Researcher: What is the target, and where does the antibody sit on it?

Modeller: It is a PilZ domain-containing protein from Acidobacteriota; PilZ domains are best known as sensors of the bacterial messenger cyclic di-GMP. The structures and the binding outcomes discussed here all come from a prediction model, and none has been measured.

Researcher: These are the starting sequences, with residues numbered sequentially along each chain.

Target: MEPSGKERRLKPRFGASLPCRVALAEGERDILFPGERLDCRTRDLSESGVGLVAHTIYLGYTCIVDEGRALLVTLELPAGAVEMEATPAHYLRLDSGVGEASYLIGLRIASMPDEHRALYAAQLDALSKSEQG

Starting Fv, VH and VL: VH: EVQLEESGPELVRPGTSVKISCKASGYTFTSYVIGWVKQRPGHGFEWIGDIYPKIGRSTNNEKFRGKAILTADTSSSTAYMQLSSLTSEDSAVYFCARVEGETSAMDYWGQGTSVTVSS VL: DIVLTQAAFSNPVTLGASASISCRSSKSLVDSEGDTYLYWYLQKPGQSPQLLIYQASNRFSGAPDRFSGSGSGTDFTLRISRVEAEDVGVYYCAQGYEPPVTFGGGTKLEIK

Backbone model:
């Protein structure tokens, strides 16, 4: 019952705290504000995903971590902003027993324009070289 | 017939709190958002926030965070707004309104509650 | 915050004439599906606001059919055909595209 090592290739994750914004993707609608965005920061980046730290799992009255939710993510890289479509993969509520709750939200990247993917890949390369030093 | 009936006028002193009610009738209370709006002469309308009774969640204009607390009681079909630490700047007419989910419009409004903060 | 700009007064109109009221938004109010989140309200003297137009051009069922809305992206117009005495009041545009909800300053309709 053991997974094959060839089929479980771990994608490197690189720590990075970058500004990002989350909105509902085209065809997704909250009952109030189509233009509302969640401002948050990344915790880590990988080829296939983005990890976020956020104070809420809601955009308006819509839960953004529900299975199948389509999200539009704008990530502010040093070299420029990139936009992507993403889906929630998992989340974890952080609760220290005091103050506001925080959430770690794991997003899987579903699509990205080619020119944005090039910028994103360059950022990952830069981060991997930085960790080697 | 959709109706939102707000509580009566309030004359209060600075530093106190007031709680305004908005009783809904003629529709399913939990199916619509209730918004709250402040009107002062010379300042127009300001959105305070809204509450969705179906899920018990509210959102507030950042300007009113800490000032206004929005709640709802589904058993009585009544929404509430509590204003705290009142100052003369809180003197206004306060409206509740029903927000229609498909259009996002405030389609029916309460009659307004006048709050006067006087020393 | 999205700023909505209206002139404080319309040109006075005679009963039965047409009137137009403008609203300009500091930001486009159109979403990715093409829906526009601009709303028109009338507040008659001593009354609560009442909804006239939702999503820029759709007349609310409780509003008289002489009211119509038009506009694109950032520029919007409320038109009143055959103005009646009961149309006196202040007309507000409002946006529901992004929080906070914001209102125009209102345009007072005057009859000669």
């Amino acid at each position: 019952m053991e997974p094959s090592g060839k089929e479980r290739r771990l994608k490197p994750r690189f720590g990075a705290s970058l500004p990002c914004r989350v909105a509902l993707a085209e065809g997704e609608r909250d009952i109030l504000f189509p233009g509302e965005r969640l401002d948050c920061r990344t915790r880590d980046l990988s080829e296939s995903g983005v990890g976020l730290v956020a104070h809420t799992i809601y955009l308006g009255y819509t839960c953004i971590v529900d299975e199948g939710r389509a999200l539009l993510v704008t990530l502010e890289l040093p070299a420029g902003a990139v936009e992507m479509e993403a889906t929630p993969a998992h989340y974890l509520r952080l609760d220290s027993g005091v103050g506001e709750a925080s959430y770690l939200i794991g997003l899987r990247i579903a699509s990205m324009p080619d020119e944005h993917r090039a910028l994103y890949a360059a950022q990952l390369d830069a981060l991997s070289k930085s960790e080697q030093g | 017939e959709v109706q939102l009936e707000e509580s009566g006028p309030e004359l209060v002193r600075p530093g106190t709190s007031v709680k305004i009610s908005c009783k809904a009738s003629g529709y399913t209370f939990t199916s619509y958002v209730i918004g709250w709006v402040k009107q002062r002469p010379g300042h127009g309308f300001e959105w305070i926030g809204d509450i969705y009774p179906k899920i018990g969640r509210s959102t507030n204009n950042e300007k009113f965070r800490g000032k206004a607390i929005l709640t709802a009681d589904t058993s009585s079909s009544t929404a509430y707004m509590q204003l705290s630490s009142l100052t003369s700047e809180d003197s206004a007419v306060y409206f509740c309104a029903r927000v229609e989910g498909e259009t996002s419009a405030m389609d029916y409004w309460g009659q307004g509650t006048s709050v006067t903060v006087s020393s | 915050d999205i700023v909505l700009t209206q002139a404080a007064f319309s040109n006075p109109v005679t009963l039965g004439a047409s009137a137009s009221i403008s609203c300009r938004s500091s930001k486009s109010l159109v979403d990715s599906e093409g829906d526009t989140y601009l709303y028109w309200y009338l507040q008659k003297p001593g009354q609560s606001p009442q909804l006239l137009i939702y999503q820029a051009s759709n007349r609310f069922s409780g509003a008289p059919d002489r009211f119509s809305g038009s506009g694109s992206g950032t520029d919007f117009t409320l038109r009143i055909s055959r103005v009646e005495a009961e149309d006196v009041g202040v007309y507000y545009c409002a946006q529901g595209y992004e929080p906070p909800v914001t209102f125009g300053g209102g345009t007072k309709l005057e009859i000669k």

Modeller: The modelled site is made of target loops. One stretch runs from Glu26 to Arg37, with Ile31, Leu32, Phe33 and Pro34 offering a greasy surface between charged residues. Beside it lie Tyr58, Gly60 and Tyr61, with Glu100 further along the chain. In the starting design, VH covers Ile31, Leu32 and the tyrosines, while VL covers Pro34, Gly35 and Glu36. That design is the first baseline.

Researcher: Should V99L in VH with Y97L in VL be considered a gain-of-binding variant?

Modeller: No, it is predicted to lose binding, by a large margin, so the baseline stays. In the baseline, VH Val99 touches target Leu32, and VL Tyr97 lies against Pro34 and Gly35 and shares a backbone-to-backbone hydrogen bond with Gly35. With both leucines in place, neither residue is placed with confidence. Leucine lacks tyrosine's aromatic ring, which may matter beside Pro34, but the two changes can't be separated.

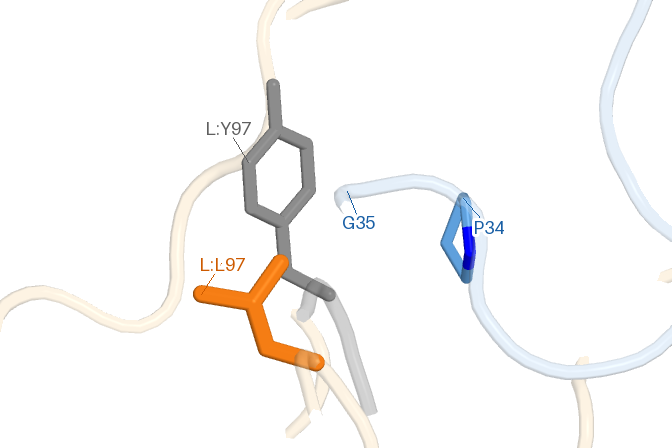
VL Y97L near target Pro34 and Gly35, with the old side chain in gray, the new one in orange and the target's residues in blue. Each close-up shows one of several predicted models, with close polar atoms joined by dashes; the description keeps to bonds found in a majority of the models.

Researcher: Is S32K in VL, in CDR-L1, a favourable change for binding the target?

Modeller: No, it is predicted to be unfavourable, and strongly so. The baseline is unchanged. Ser32 is a small polar residue resting against target Glu26. A lysine there might be expected to pair with that acid, yet the model finds no reliable placement for it. The contacts don't explain why; they show only that opposite charge alone isn't enough here.

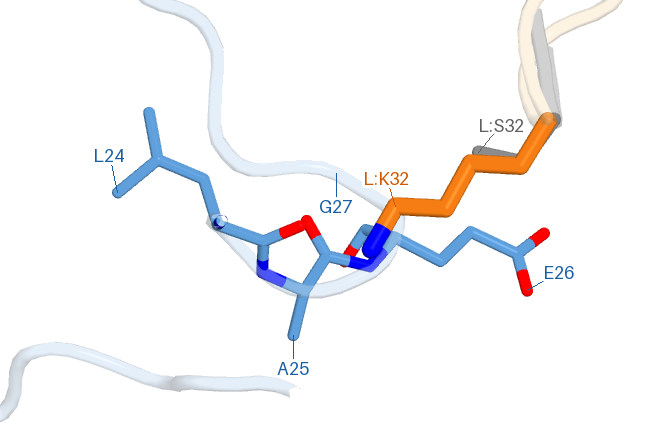
VL S32K laid onto the earlier design's pose, with target Leu24, Ala25, Glu26 and Gly27.

Researcher: Does changing G101T in VH and D31L in VL make the association less stable?

Modeller: No, the association is predicted to become more stable, a plain improvement, and this design becomes the new baseline. VH Gly101 only grazes target Ile31, whereas Thr101 rests firmly against it. VL residue 31 touches Pro34 both before and after, but a charged aspartate has become a nonpolar leucine, probably a better match for proline. Which change matters more isn't known.

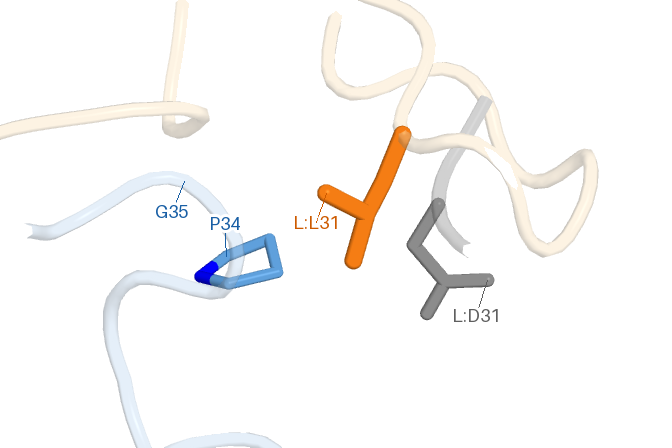
VL D31L beside target Pro34 and Gly35.

Researcher: Does the T101S/L31M design, serine in VH and methionine in VL, still hold onto the target as well as before?

Modeller: No, it is predicted to hold on less well, and the baseline stays. VH Ser101 falls back to a marginal contact with Ile31, perhaps because it lacks threonine's methyl group. VL Met31 still covers Pro34, and VH Thr59 gains a contact with Tyr61, which evidently doesn't compensate. The loss can't be pinned on either change alone.

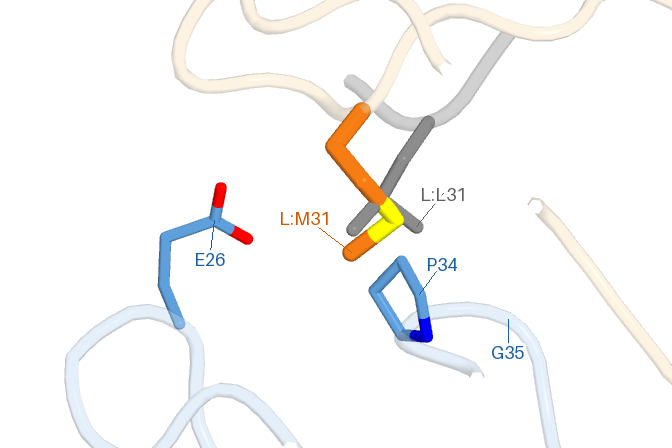
VL L31M with target Glu26, Pro34 and Gly35.

Researcher: Should T101L in VH be considered a gain-of-binding variant?

Modeller: No, predicted binding is neutral, so the baseline is kept. Leu101 leaves Ile31 and lies against target Asp30 instead, while neighbouring VH Val99 loses Leu32. The larger nonpolar side chain gains no clear advantage, perhaps because its new neighbour is charged.

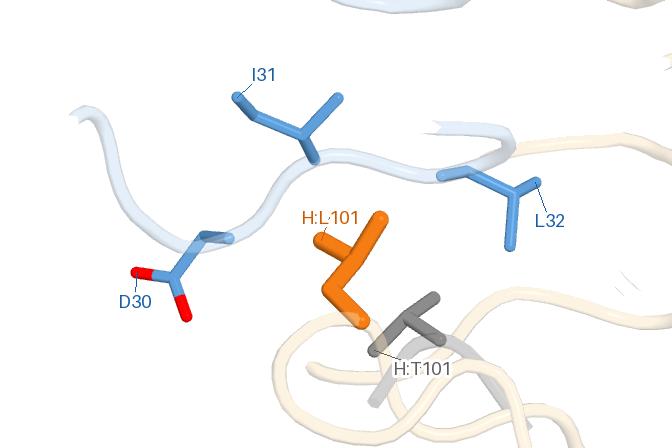
VH T101L with target Asp30, Ile31 and Leu32.

Researcher: Is P99K in VL, in CDR-L3, favourable?

Modeller: Yes, it is predicted to be favourable, a plain gain, and it joins the baseline. Pro99 already lies against target Phe33 and Glu36. Lys99 keeps both contacts and adds a salt bridge to Glu36, plus a hydrogen bond from its own backbone to that residue. Opposite charge is the likely benefit. Around it, VH Trp47 and Thr59 pick up Phe33, Thr59 also reaches Gly60, and VH Ile55 lets go of Tyr61.

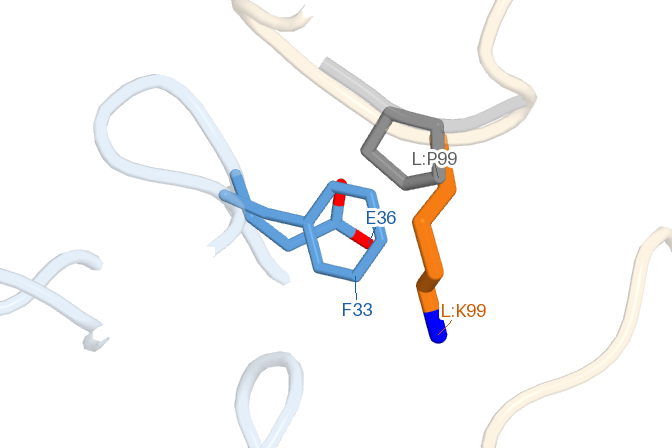
VL P99K facing target Phe33 and Glu36.

Researcher: Does R57Y in VH, in CDR-H2, make the association less stable?

Modeller: Yes, it is predicted to become less stable, so the baseline stays. Arg57 lies across target Tyr58 and Tyr61, and its side chain hydrogen-bonds to the backbone of Gly60. Tyr57 keeps both tyrosine contacts but not that hydrogen bond, whose loss is a plausible reason for the drop. VH Thr59 also loses Phe33.

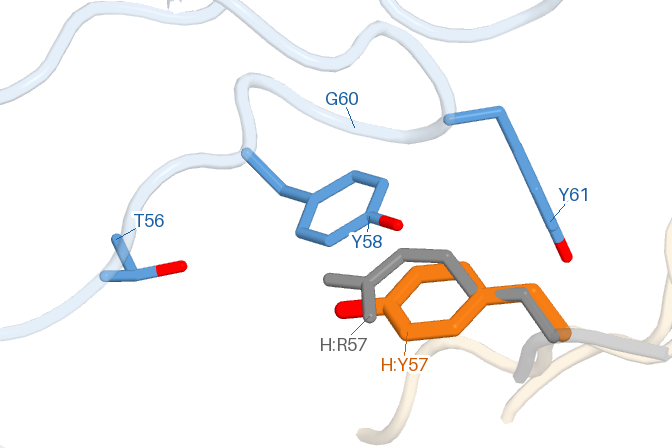
VH R57Y with target Thr56, Tyr58, Gly60 and Tyr61.

Researcher: Does the S104G/E98D design, glycine in VH and aspartate in VL, hold on as well as before?

Modeller: No, it is predicted to hold on less well, and the baseline is unchanged. The side chain of VH Ser104 hydrogen-bonds to the backbone of target Leu32; glycine has no side chain to do so, which probably hurts. At VL 98, both acids make only slight contact with Phe33, Gly35 and Glu36. Elsewhere, VH Tyr52 and Thr101 lose Ile31, while several VH residues gain Tyr61. The pair leaves the blame unsettled.

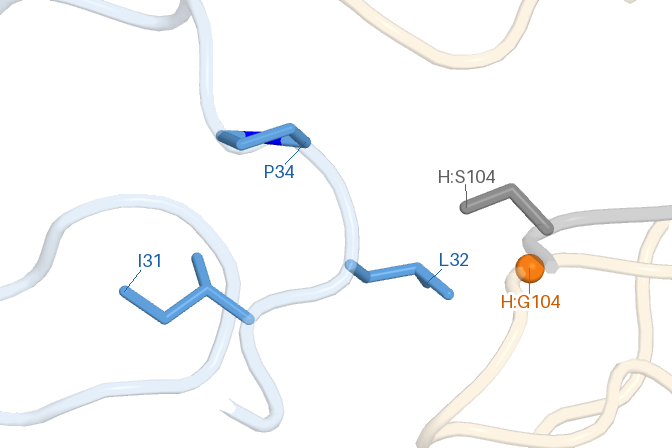
VH S104G near target Ile31, Leu32 and Pro34.

Researcher: Should R57M/E102W, both in VH, be considered a gain-of-binding variant?

Modeller: No, it is predicted to lose binding heavily, and the baseline stays. Met57, like Tyr57 before it, still touches Tyr58 and Tyr61 but lacks arginine's hydrogen bond to Gly60. Glu102 makes a backbone hydrogen bond to target Arg29; Trp102 gives that up and lies against Asp30. Replacing an acid near Arg29 with a bulky neutral ring may be costly, though the two changes came together.

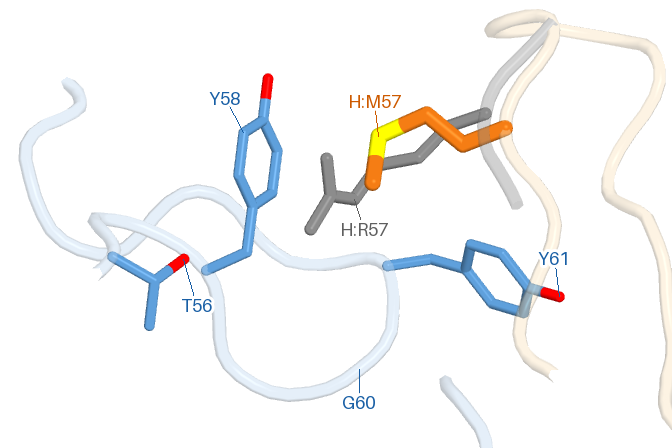
VH R57M with target Thr56, Tyr58, Gly60 and Tyr61.

Researcher: Is L31I/Y97N, both in VL, a favourable pair?

Modeller: No, it is predicted to be strongly unfavourable, so the baseline stays. Ile31 still covers Pro34. Asn97 keeps the backbone pairing with Gly35, but its side chain no longer rests against that residue as tyrosine's does. Losing the aromatic ring is the likelier problem, though the pair doesn't prove it.

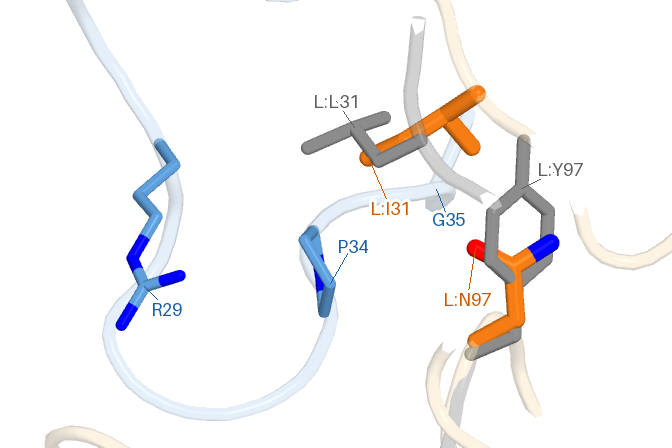
VL L31I and Y97N with target Arg29, Pro34 and Gly35.

Researcher: Does R57Y in VH with E98L in VL make the association less stable?

Modeller: Yes, it is predicted to become much less stable, and the baseline is kept. Tyr57 again lacks the hydrogen bond to Gly60. VL Leu98 actually gains contact with Gly35 and Glu36. Since R57Y alone gave a smaller predicted loss, E98L seems to add harm in this pairing, but the contacts don't show how.

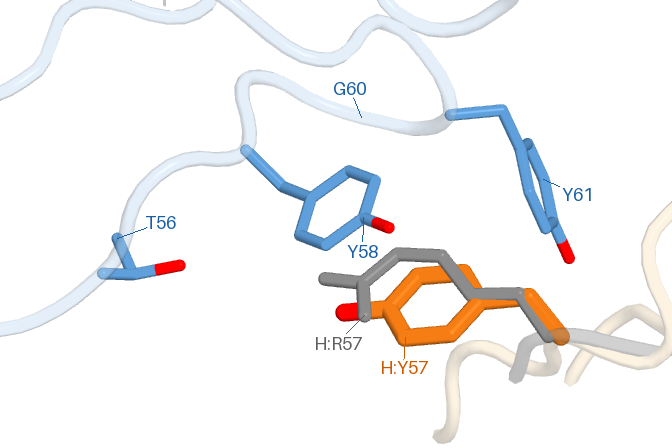
VH R57Y, here combined with VL E98L, near target Thr56, Tyr58, Gly60 and Tyr61.

Researcher: Does the T59W design, in VH, still hold onto the target as well?

Modeller: No, it is predicted to hold on less well, and the baseline stays. Thr59 touches Phe33, Gly60 and Tyr61; Trp59 keeps only a faint contact with Tyr61. VH Trp47 also loses Phe33, VH Ser104 its hydrogen bond to Leu32, and VL Lys99 its salt bridge to Glu36. Tryptophan is probably too large for this spot.

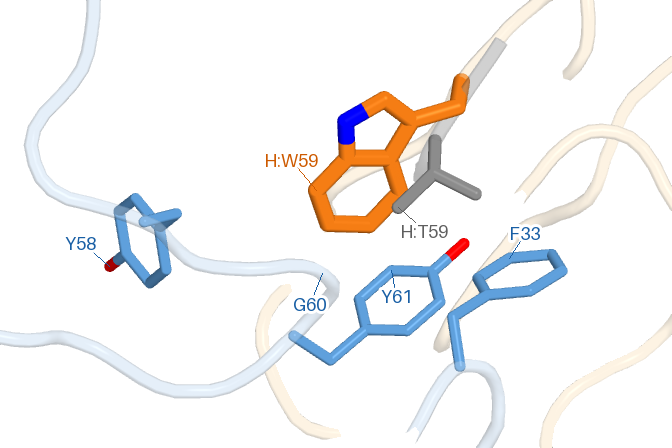
VH T59W with target Phe33, Tyr58, Gly60 and Tyr61.

Researcher: Should I51V in VH with Y37R in VL be considered a gain-of-binding variant?

Modeller: Yes, it is predicted to gain binding, a plain step up, and it becomes the new baseline. The contacts don't readily explain it. VH Val51 loses a backbone hydrogen bond to Tyr61. VL Arg37 still covers Pro34 but gives up tyrosine's hydrogen bond to target Arg29 and puts a like charge near it. Lys99's salt bridge also goes. In return, VH Glu102 pairs backbone to backbone with Ile31, VH Ser104 rests on Leu32, and VL Leu31 reaches Arg29. Neither change can be credited alone.

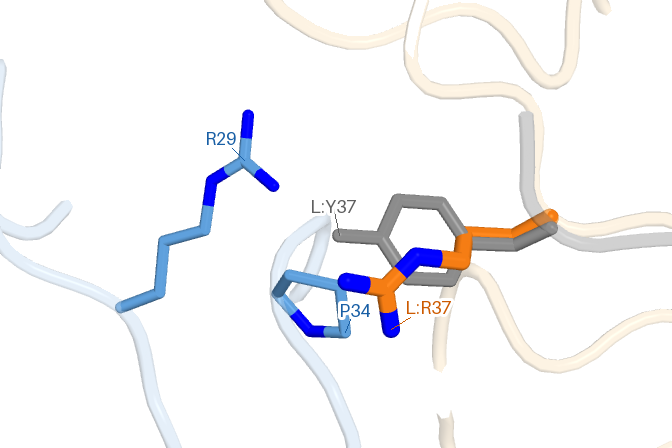
VL Y37R near target Arg29 and Pro34.

Researcher: Is L31W/D35E, both in VL, favourable?

Modeller: No, it is predicted to be strongly unfavourable, so the baseline stays. Trp31 keeps Leu31's contacts with Arg29 and Pro34. Asp35 lies against Arg29 and forms a salt bridge with it; Glu35 keeps the salt bridge but not the close contact. Lys99 even regains its salt bridge to Glu36. The added bulk may fit poorly, but the contacts don't account for so large a loss.

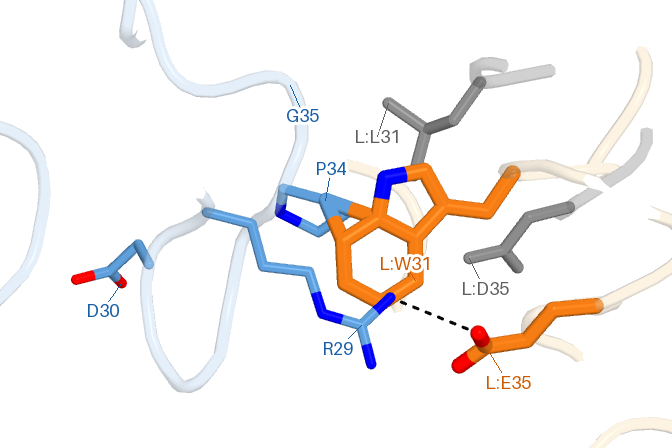
VL L31W and D35E with target Arg29, Asp30, Pro34 and Gly35.

Researcher: Does E102W in VH with D35Q in VL make the association less stable?

Modeller: Yes, much less stable by prediction, and the baseline is unchanged. Neither new residue settles into a dependable position. Glu102's backbone pairing with Ile31 and Asp35's salt bridge to Arg29 are therefore no longer seen. Glutamine carries no charge to offer Arg29, a likely part of the loss, but the two effects are mixed.

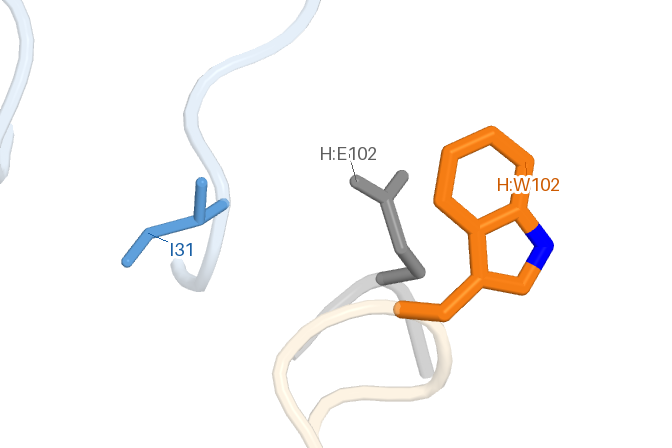
VH E102W laid onto the earlier design's pose, with target Ile31.

Researcher: Does the D35G design, in VL, hold on as well as before?

Modeller: No, it is predicted to hold on less well, and the baseline stays. Gly35 has no lasting contact with the target, so the salt bridge to Arg29 is gone, the likeliest reason for the drop. VL Leu31 also loses Arg29 and VH Ser104 loses Leu32, while Lys99 regains its salt bridge to Glu36.

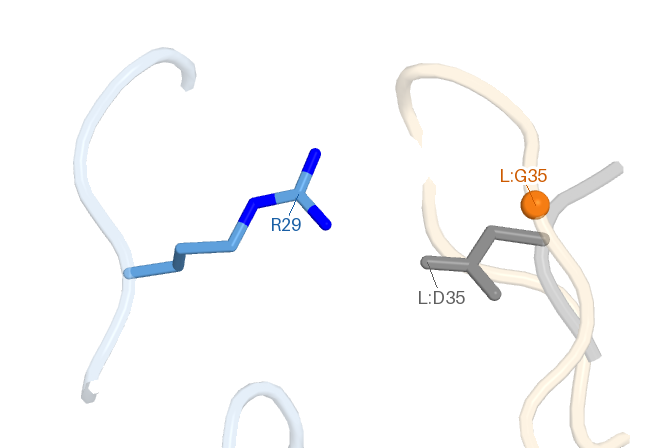
VL D35G beside target Arg29.

Researcher: Which design is the overall best?

Modeller: The baseline that includes I51V/Y37R. It carries I51V and G101T in VH, and D31L, Y37R and P99K in VL, and it is predicted to bind far better than the start.

Final Fv, VH and VL: VH: EVQLEESGPELVRPGTSVKISCKASGYTFTSYVIGWVKQRPGHGFEWIGDVYPKIGRSTNNEKFRGKAILTADTSSSTAYMQLSSLTSEDSAVYFCARVETETSAMDYWGQGTSVTVSS VL: DIVLTQAAFSNPVTLGASASISCRSSKSLVLSEGDTRLYWYLQKPGQSPQLLIYQASNRFSGAPDRFSGSGSGTDFTLRISRVEAEDVGVYYCAQGYEKPVTFGGGTKLEIK

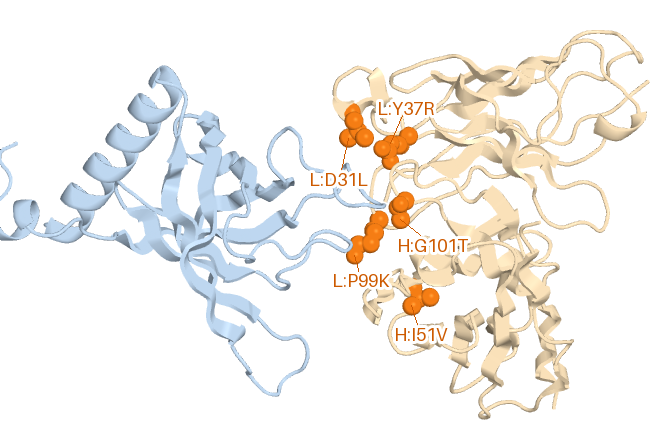
The whole final complex, with the target in pale blue, the binder in pale orange and the side chains that differ from the start as orange spheres.

Researcher: So what does this target want from a binder?

Modeller: The predictions favor nonpolar or aromatic contacts over the greasy loop, framed by well-placed charges. In VL, they favor Tyr97 at Gly35, since leucine and asparagine both appear in much weaker designs, and Leu31 at Pro34, though its alternatives were only tried in pairs. Lys99 suits Glu36, the clearest single gain, even though its salt bridge comes and goes. Asp35 suits Arg29: glycine alone is worse, and glutamate and glutamine fare badly in pairs.

In VH, Arg57 is favored over tyrosine across Tyr58 and Tyr61, although its hydrogen bond to Gly60 is absent from the final model. Thr59 should stay small. At 101, threonine and leucine score alike in prediction, while Ser104 and Glu102 look worth keeping, with the doubt that comes from paired changes.

What to avoid is lysine at VL 32, tryptophan at VH 59 and, more tentatively, tryptophan at VH 102. The benefit of I51V/Y37R is best treated as belonging to the pair.